Interviewer: A leucine sits among the serines of a loop in our target, uroporphyrinogen decarboxylase. The target's sequence is MEIKKDIMTSKERVAAFLEGKPLDRIVAMPIVTSNTAQLIGKSQKDFQLNSEVMTKSHIAGFEKFGYDLLYLFTNCSYLAEAMGQKLVYFENEPASCRDPVVKTPEDISKINVAEGYEANLPVYYEAIEMIQKEIGDQVNVAVCFSGPFSTASTLRGHEQFIKDTYNNPELCHELMKMATESAKNFITEVVKRGAIPIILEPLSSGSLISPRSFKQFSKPYITELVEHAHELGTIIPLHICEKTTKIIDQMSETGADVLSIDLCDLEVAKEKVSGKSVILGNVSPSDDLLFGPVERIHETCKNLIEIMDGFKPGFILSTGCETSDKVPMENIQALMDSARYYGVNEDFQNQV

The starting minibinder, 86 residues long, is DEEEERLIYFGRRLFGLDEETVEEKIDDFDYDFYLMYFFRELSNRFEDDDDIDDDELDDFLEDFARRFGLDDDDADYLRRLYRRIR

Predicted structure:
Amino acid sequence: MEIKKDIMTSKERVAAFLEGKPLDRIVAMPIVTSNTAQLIGKSQKDFQLNSEVMTKSHIAGFEKFGYDLLYLFTNCSYLAEAMGQKLVYFENEPASCRDPVVKTPEDISKINVAEGYEANLPVYYEAIEMIQKEIGDQVNVAVCFSGPFSTASTLRGHEQFIKDTYNNPELCHELMKMATESAKNFITEVVKRGAIPIILEPLSSGSLISPRSFKQFSKPYITELVEHAHELGTIIPLHICEKTTKIIDQMSETGADVLSIDLCDLEVAKEKVSGKSVILGNVSPSDDLLFGPVERIHETCKNLIEIMDGFKPGFILSTGCETSDKVPMENIQALMDSARYYGVNEDFQNQV
Amino acid sequence: DEEEERLIYFGRRLFGLDEETVEEKIDDFDYDFYLMYFFRELSNRFEDDDDIDDDELDDFLEDFARRFGLDDDDADYLRRLYRRIR
Repeated sequence: MEIKKDIMTSKERVAAFLEGKPLDRIVAMPIVTSNTAQLIGKSQKDFQLNSEVMTKSHIAGFEKFGYDLLYLFTNCSYLAEAMGQKLVYFENEPASCRDPVVKTPEDISKINVAEGYEANLPVYYEAIEMIQKEIGDQVNVAVCFSGPFSTASTLRGHEQFIKDTYNNPELCHELMKMATESAKNFITEVVKRGAIPIILEPLSSGSLISPRSFKQFSKPYITELVEHAHELGTIIPLHICEKTTKIIDQMSETGADVLSIDLCDLEVAKEKVSGKSVILGNVSPSDDLLFGPVERIHETCKNLIEIMDGFKPGFILSTGCETSDKVPMENIQALMDSARYYGVNEDFQNQV
Repeated sequence: DEEEERLIYFGRRLFGLDEETVEEKIDDFDYDFYLMYFFRELSNRFEDDDDIDDDELDDFLEDFARRFGLDDDDADYLRRLYRRIR
């Protein structure tokens, strides 16, 4: 396999992609986050709580792999933490919520709409600023955060929240409205610093709730966040992991500029999304990245590039979900090598 | 065990839970946790099918119960919950 050198910077490539201009290779944005802490010998805990560690880890990952976006993300619960949820921090795992704060409807008085500077939110703002100063001319920075359904679910307890959608929908909406306002405030602070906000909605995946429930409980609030981001003048990707074939049309209808997908039938996605949103994905985080040999990853990437060739408004090669800390570094490299072999624009390469 | 590894993956990836919390849910047979995992497995098994007949559900529950060591009372509970929230 003859790997071609990158000619454009990651930032130039993404800009050209968004403008519909020729690229040196396809855009490749594997979702690489806390796994980079090991590159500088730091713990997952330090990665989550120390903006310098978060910054140096992401820079090290970029220097090693040269991917086209930095995804600042540590855990699914940090916006809920900013609203008043207590989390537990671990040395080698993302922080988690062991004791949801809203045990009864009256417990809503124990949480607040986050204004943007509570808890550990400033760690992200500081990391954005430091990364932008050091390599912001080479690569864009994004920040991933849980959307309203997933944030409300953290505050209430995930299993209970899903049952509430049937038994107490008014409580679900009340929590999601607070989470939506909190997310808007966070988006504002992220966009002020030149970073791209990315909505994560794992709890409203088709693996967990029906398309009808997604329409009723998740889609309206995602749409509100998208409208807010657009008013601020930025694009906003939407990521929903696991099964999304039955909701991909609704994901597009939120107005999200990029749909980051995992277990989704790509022919259905192409049909439903054509002309509306960029598709990003979907190398399997387990079957390919965690457990597969390099050769499987090359084959998967080759097939994705072929299947998605010519899709409008565009396709970005990526993973289906966040790469775990157990994913071999060579498997991340294999995705990037595939972009630099199968995704190369021969016409562009020949002009240089 | 592969089945436990899948449950750990599910709890960590979708719910953002730490491994110890997921292991406790497995060890204590947390019905709500297993119900969510059951629906995920059911969705994967039947893909786009919104309507599953009673024989298909029975076969799936028997297989699920065998894979995870569930007794008849636990399996009956999952069946009742499925019927309630479907």

How does it meet that leucine?

Designer: The binder's first helix sets Phe10, Leu14 and Phe15 against target Leu208. Every structure and outcome here comes from prediction, not measurement.

Interviewer: The start is our incumbent, the design to beat. What do p.Asp32Glu and p.Asp48Glu do?

Designer: They are predicted to be tolerated, without gain, so the incumbent stays. Binder Asp32 forms a salt bridge with target Lys163, and Asp48 rests against target Lys246. Glutamate keeps their charge, but the variant's placement is uncertain.

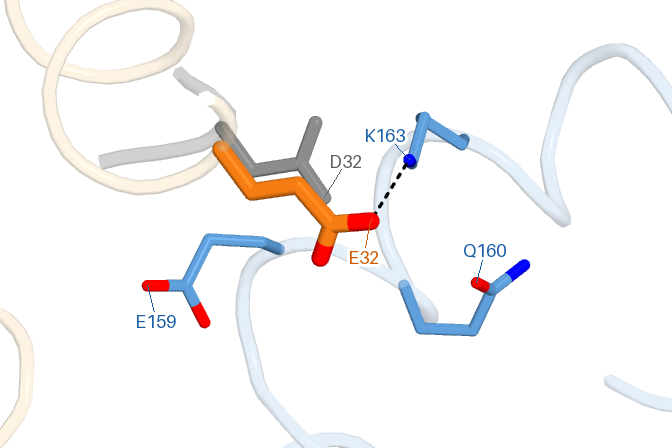
Close-up of p.Asp32Glu, with the old side chain gray, the new one orange, and target Glu159 and Lys163 blue. Each close-up shows one of several predicted models, with close polar atoms joined by dashes; the description keeps to bonds found in a majority of the models.

Interviewer: And p.Glu20Leu with p.Phe33Leu?

Designer: That pair is expected to hurt. Leucine cannot replace Glu20's salt bridge to target Arg98, while Phe33 only grazes target Glu159. The lost charge may matter, but no reliable pose confirms it.

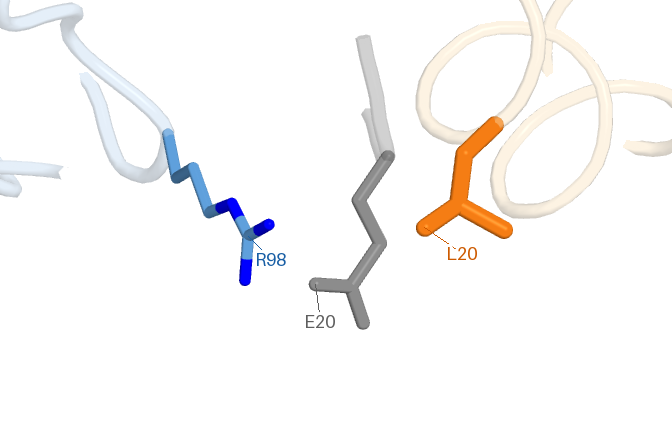
The mutation p.Glu20Leu beside target Arg98.

Interviewer: What about p.Asp18Leu, p.Asp32Asn, p.Phe33Ile and p.Arg40Lys?

Designer: The variant underperforms in silico. Asp18, in a binder loop, hydrogen-bonds to target Ser96 and pairs with Arg98; leucine can do neither. The binder's salt bridges to target Lys163 and Glu242 are also at stake, though the new contacts are unresolved.

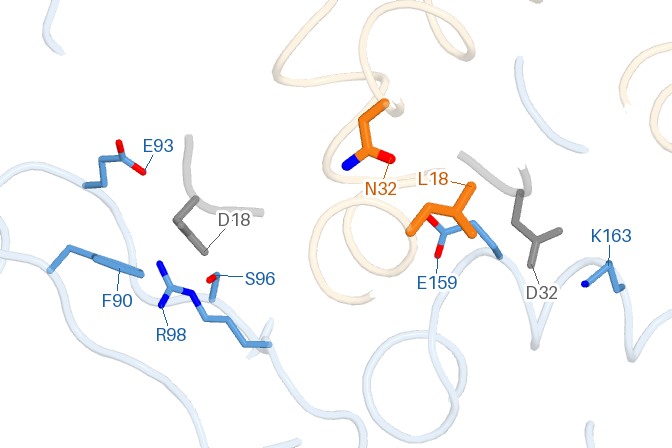
The mutations p.Asp18Leu and p.Asp32Asn, laid onto the earlier pose, with target Ser96, Arg98 and Lys163.

Interviewer: How does p.Glu47Tyr fare?

Designer: It is predicted to stabilize the complex and is kept. Glu47, in a binder loop, scarcely reaches target Lys243 and Lys246. Tyrosine lies against both, plus Gly206 and Thr245, and hydrogen-bonds to the target backbone. Its broad ring and hydroxyl probably suit this loop surface.

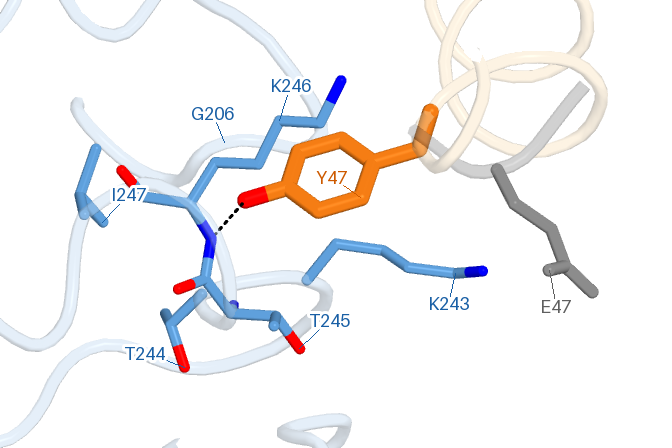
The mutation p.Glu47Tyr with target Gly206, Lys243, Thr245 and Lys246.

Interviewer: Then p.Glu19Leu and p.Ser43Asn?

Designer: Together they are expected to help, and both carry forward. Leu19 keeps a backbone hydrogen bond to target Glu93 while removing a repelling charge, and binder Arg12 now pairs with that glutamate. In the third helix, Asn43 hydrogen-bonds to the backbone of target Ser207, which the shorter serine hardly reached. Either mutation could be responsible.

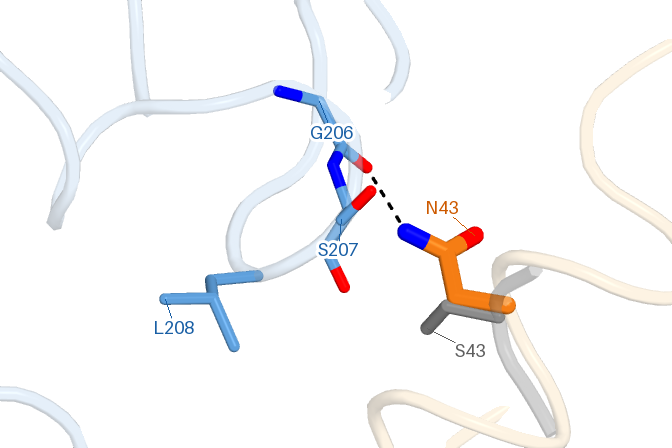
The mutation p.Ser43Asn beside target Gly206, Ser207 and Leu208.

Interviewer: What comes of p.Phe15Leu, p.Leu17Ile, p.Tyr47Glu and p.Leu81Trp?

Designer: This set outperforms the incumbent in silico and replaces it. Leu15 holds target His158 but gives up Glu159 and Leu203, while binder Phe10 and Leu14 regain target Leu208. Trp81, in the fifth helix, reaches target Lys163; Ile17 has no lasting contact. Restored Glu47 trades tyrosine's packing for a salt bridge to target Lys243, though this round cannot rank those two residues alone.

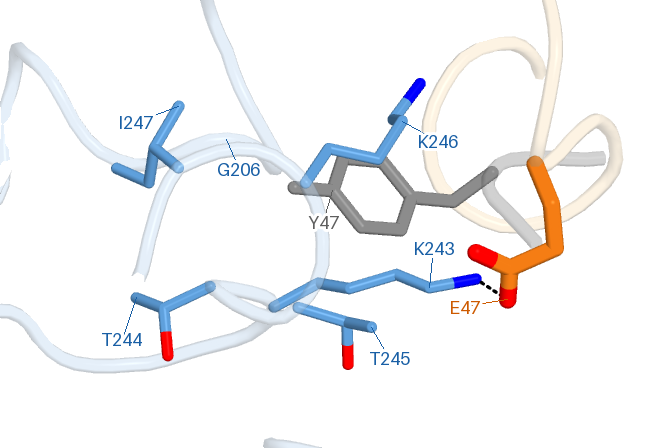
The mutation p.Tyr47Glu with target Lys243, Thr245 and Lys246.

Interviewer: And p.Leu15Gln, p.Thr21Lys, p.Phe39Leu and p.Ile85Phe?

Designer: They are predicted to diminish binding sharply. The binder shifts: Gln15 leaves target His158 for the region around Cys76, and binder Phe10 and Leu14 lose target Leu208. Lys21 drops threonine's hydrogen bond to target Arg98. Leu39 stays peripheral, and Phe85 retains target Tyr166. A polar residue at 15 may encourage the shift, but it isn't tested alone.

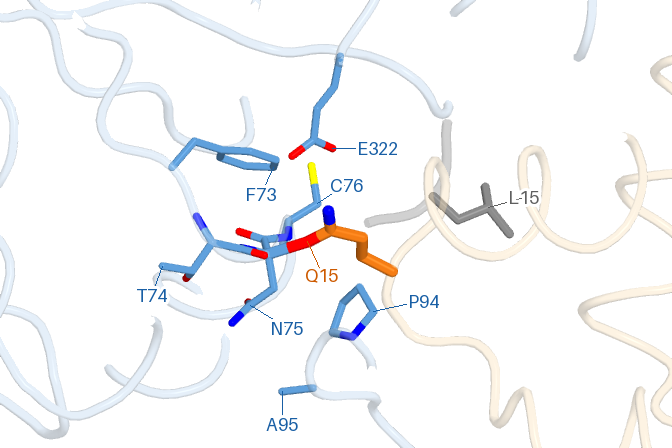
The mutation p.Leu15Gln, with the old binder laid onto the new pose, near target Phe73, Asn75, Cys76 and Pro94.

Interviewer: What about p.Leu14Met with p.Ile85Leu?

Designer: The pair is predicted to be advantageous and joins the incumbent. Met14 keeps target Leu208 and Glu242, exchanging Pro202 for Ser207. Leu85 touches target Ile162 as well as Tyr166. Both stay hydrophobic, so better-fitting shapes are a plausible reason.

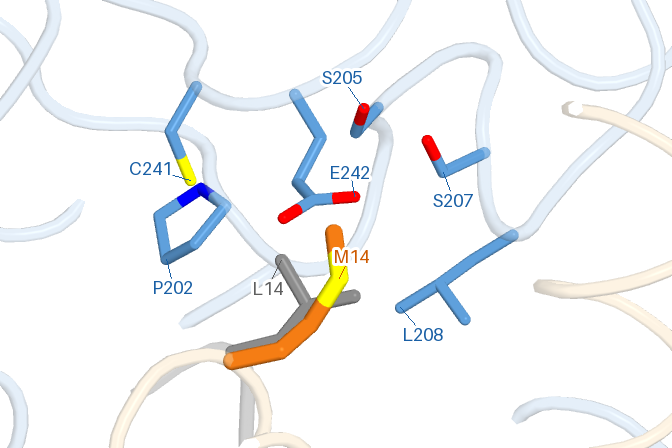
The mutation p.Leu14Met among target Pro202, Ser207, Leu208 and Glu242.

Interviewer: How about p.Phe33Arg, p.Asn43His, p.Asn44Gln and p.Asp50Glu?

Designer: They are predicted to be very damaging. Binder Asn43 and Asn44 hydrogen-bond to target Ser207, and Asn44 also to Glu242, whereas Phe33 and Asp50 only skim the target. Larger side chains might spoil those bonds, but there is no dependable pose to inspect.

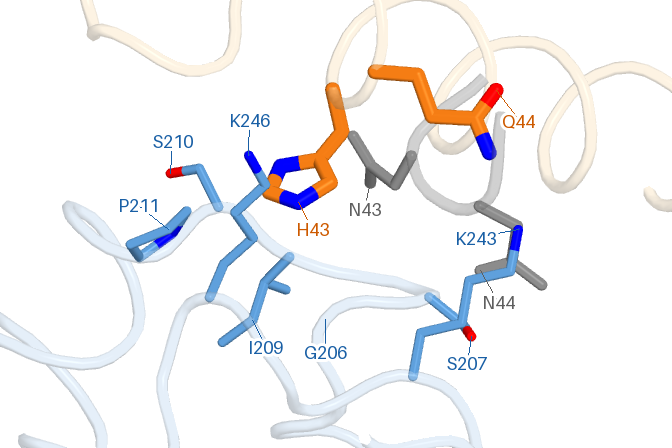
The mutations p.Asn43His and p.Asn44Gln near target Ser207 and Lys243.

Interviewer: And p.Lys25Arg with p.Met36Asp?

Designer: These are predicted to destabilize the complex greatly, leaving its arrangement unclear. Arginine preserves the charge that pairs Lys25 with target Glu159. Met36, however, lies against target His158, Glu159 and Ile162, so aspartate probably sacrifices packing while putting an acid beside an acid.

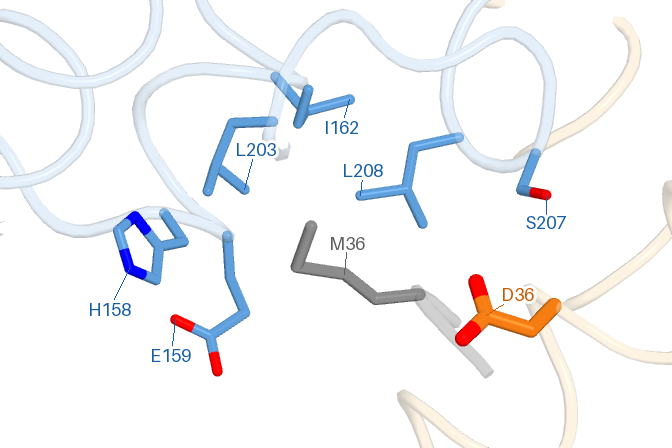
The mutation p.Met36Asp, laid onto the earlier pose, with target His158, Glu159 and Ile162.

Interviewer: What happens with p.Arg12Lys, p.Arg40Met, p.Asn44Gln and p.Glu47Trp?

Designer: In silico, they underperform by a wide margin. Methionine and tryptophan cannot make the salt bridges from Arg40 to target Glu242 and from Glu47 to target Lys243. Lys12 and Gln44 alter the reach toward target Glu93 and Ser207. Without a trustworthy pose, these remain suspects.

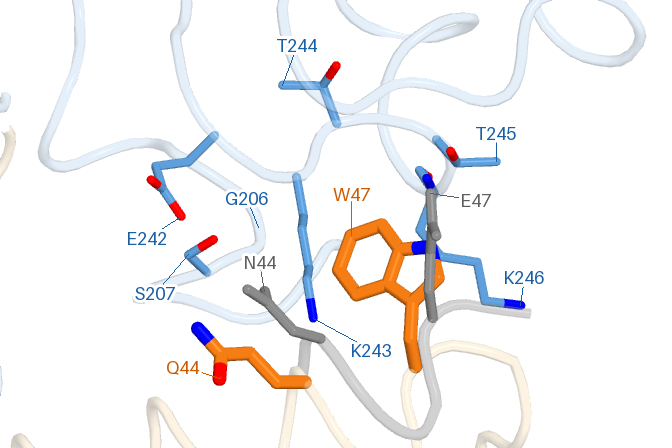
The mutations p.Glu47Trp and p.Asn44Gln with target Ser207, Glu242, Lys243 and Lys246.

Interviewer: And p.Arg12Ala, p.Phe33Val, p.Phe39Tyr and p.Asn43Lys?

Designer: That combination is expected to hurt badly, and its placement is unsettled. Alanine removes Arg12's pairing with target Glu93, and lysine may be too long for Asn43's bond to target Ser207. Both phenylalanines are marginal to the interface, so contacts say little about them.

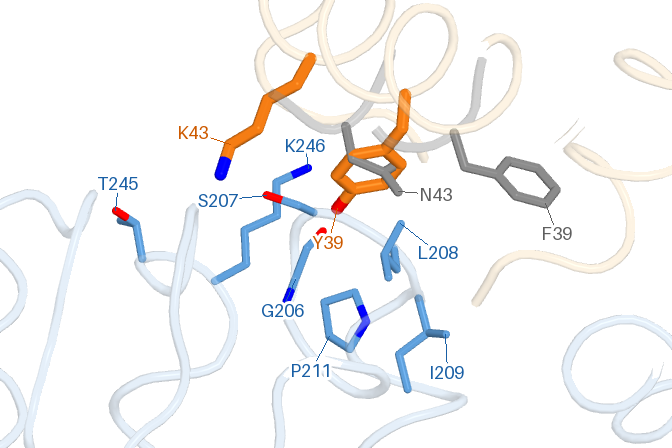
The mutations p.Asn43Lys and p.Phe39Tyr, laid onto the earlier pose, near target Ser207 and Leu208.

Interviewer: What of p.Asp32Gly, p.Met36Leu and p.Ala75Lys?

Designer: They are predicted to boost binding, giving a new incumbent. Leu36 stays against target His158 and Glu159, and Lys75 has no consistent partner. The salt bridges from Asp32 to target Lys163 and Lys25 to target Glu159 disappear, while binder Tyr77 gains a hydrogen bond to Glu159. Removing an acid near that glutamate may help, but the contacts explain the gain only partly.

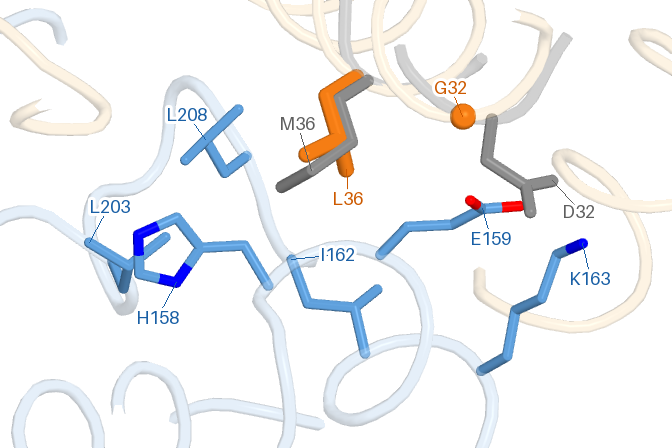
The mutations p.Met36Leu and p.Asp32Gly with target His158, Glu159 and Lys163.

Interviewer: How do p.Asn43Leu and p.Tyr77His do?

Designer: They are predicted to destabilize the complex severely, and no clear pose emerges. Leucine's side chain cannot hydrogen-bond to target Ser207, and histidine may fall short of tyrosine's target partners, Glu159 and Lys163.

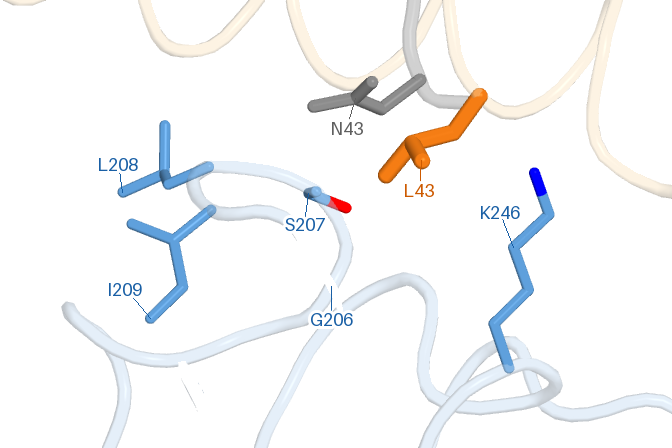
The mutation p.Asn43Leu, laid onto the earlier pose, beside target Ser207 and Leu208.

Interviewer: And p.Leu15Met, p.Asp49Glu, p.Asp50Asn and p.Tyr77Phe?

Designer: This variant underperforms heavily in silico. Phenylalanine lacks the hydroxyl linking Tyr77 to target Glu159 and Lys163. Met15 may fit differently against target His158, and the loop mutations could disturb Asp49's backbone bond to target Lys246. With the pose uncertain, the cause stays open.

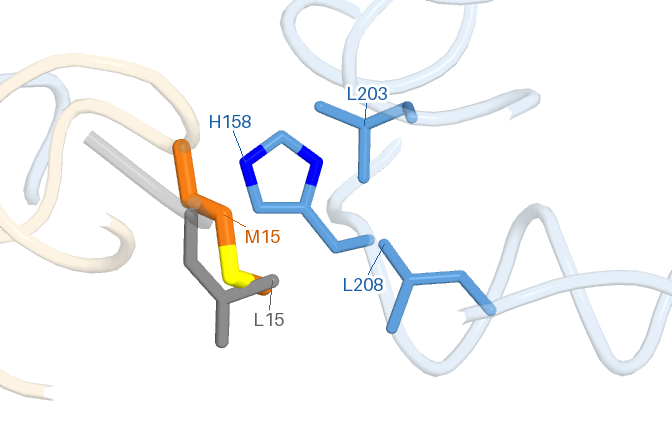
The mutation p.Leu15Met with target His158, Leu203 and Leu208.

Interviewer: Which design comes out best overall?

Designer: The one from round thirteen, which far outperforms the start in silico and has a confidently predicted interface. It carries p.Leu14Met, p.Phe15Leu, p.Leu17Ile, p.Glu19Leu, p.Asp32Gly, p.Met36Leu, p.Ser43Asn, p.Ala75Lys, p.Leu81Trp and p.Ile85Leu. Its sequence is DEEEERLIYFGRRMLGIDLETVEEKIDDFDYGFYLLYFFRELNNRFEDDDDIDDDELDDFLEDFARRFGLDDDDKDYLRRWYRRLR

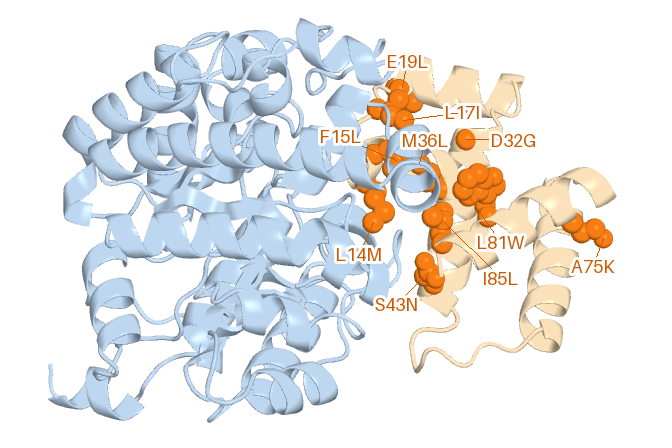
The whole final complex, target pale blue and binder pale orange, with side chains that differ from the start as orange spheres.

Interviewer: So what does this target want from a binder?

Designer: The predictions favor hydrophobic side chains at binder positions 10 and 14 against target Leu208, 15 and 36 against His158, and 81 and 85 along Ile162, Lys163 and Tyr166. They favor short amides at 43 and 44 for target Ser207, and tyrosine at 77 for Glu159 and Lys163. Charges complete the fit: binder arginines 12, 13 and 40 meet target Glu93, Glu322 and Glu242, while acids at 18, 20 and 47 meet target Arg98 and Lys243.

They argue against an acid at 36, glutamine at 15, bulkier replacements at 43 or 44, and losing Tyr77's hydroxyl. Every variant replacing binder Phe33 also loses, despite its faint contact. Because these mutations come in groups, each warning remains an inference.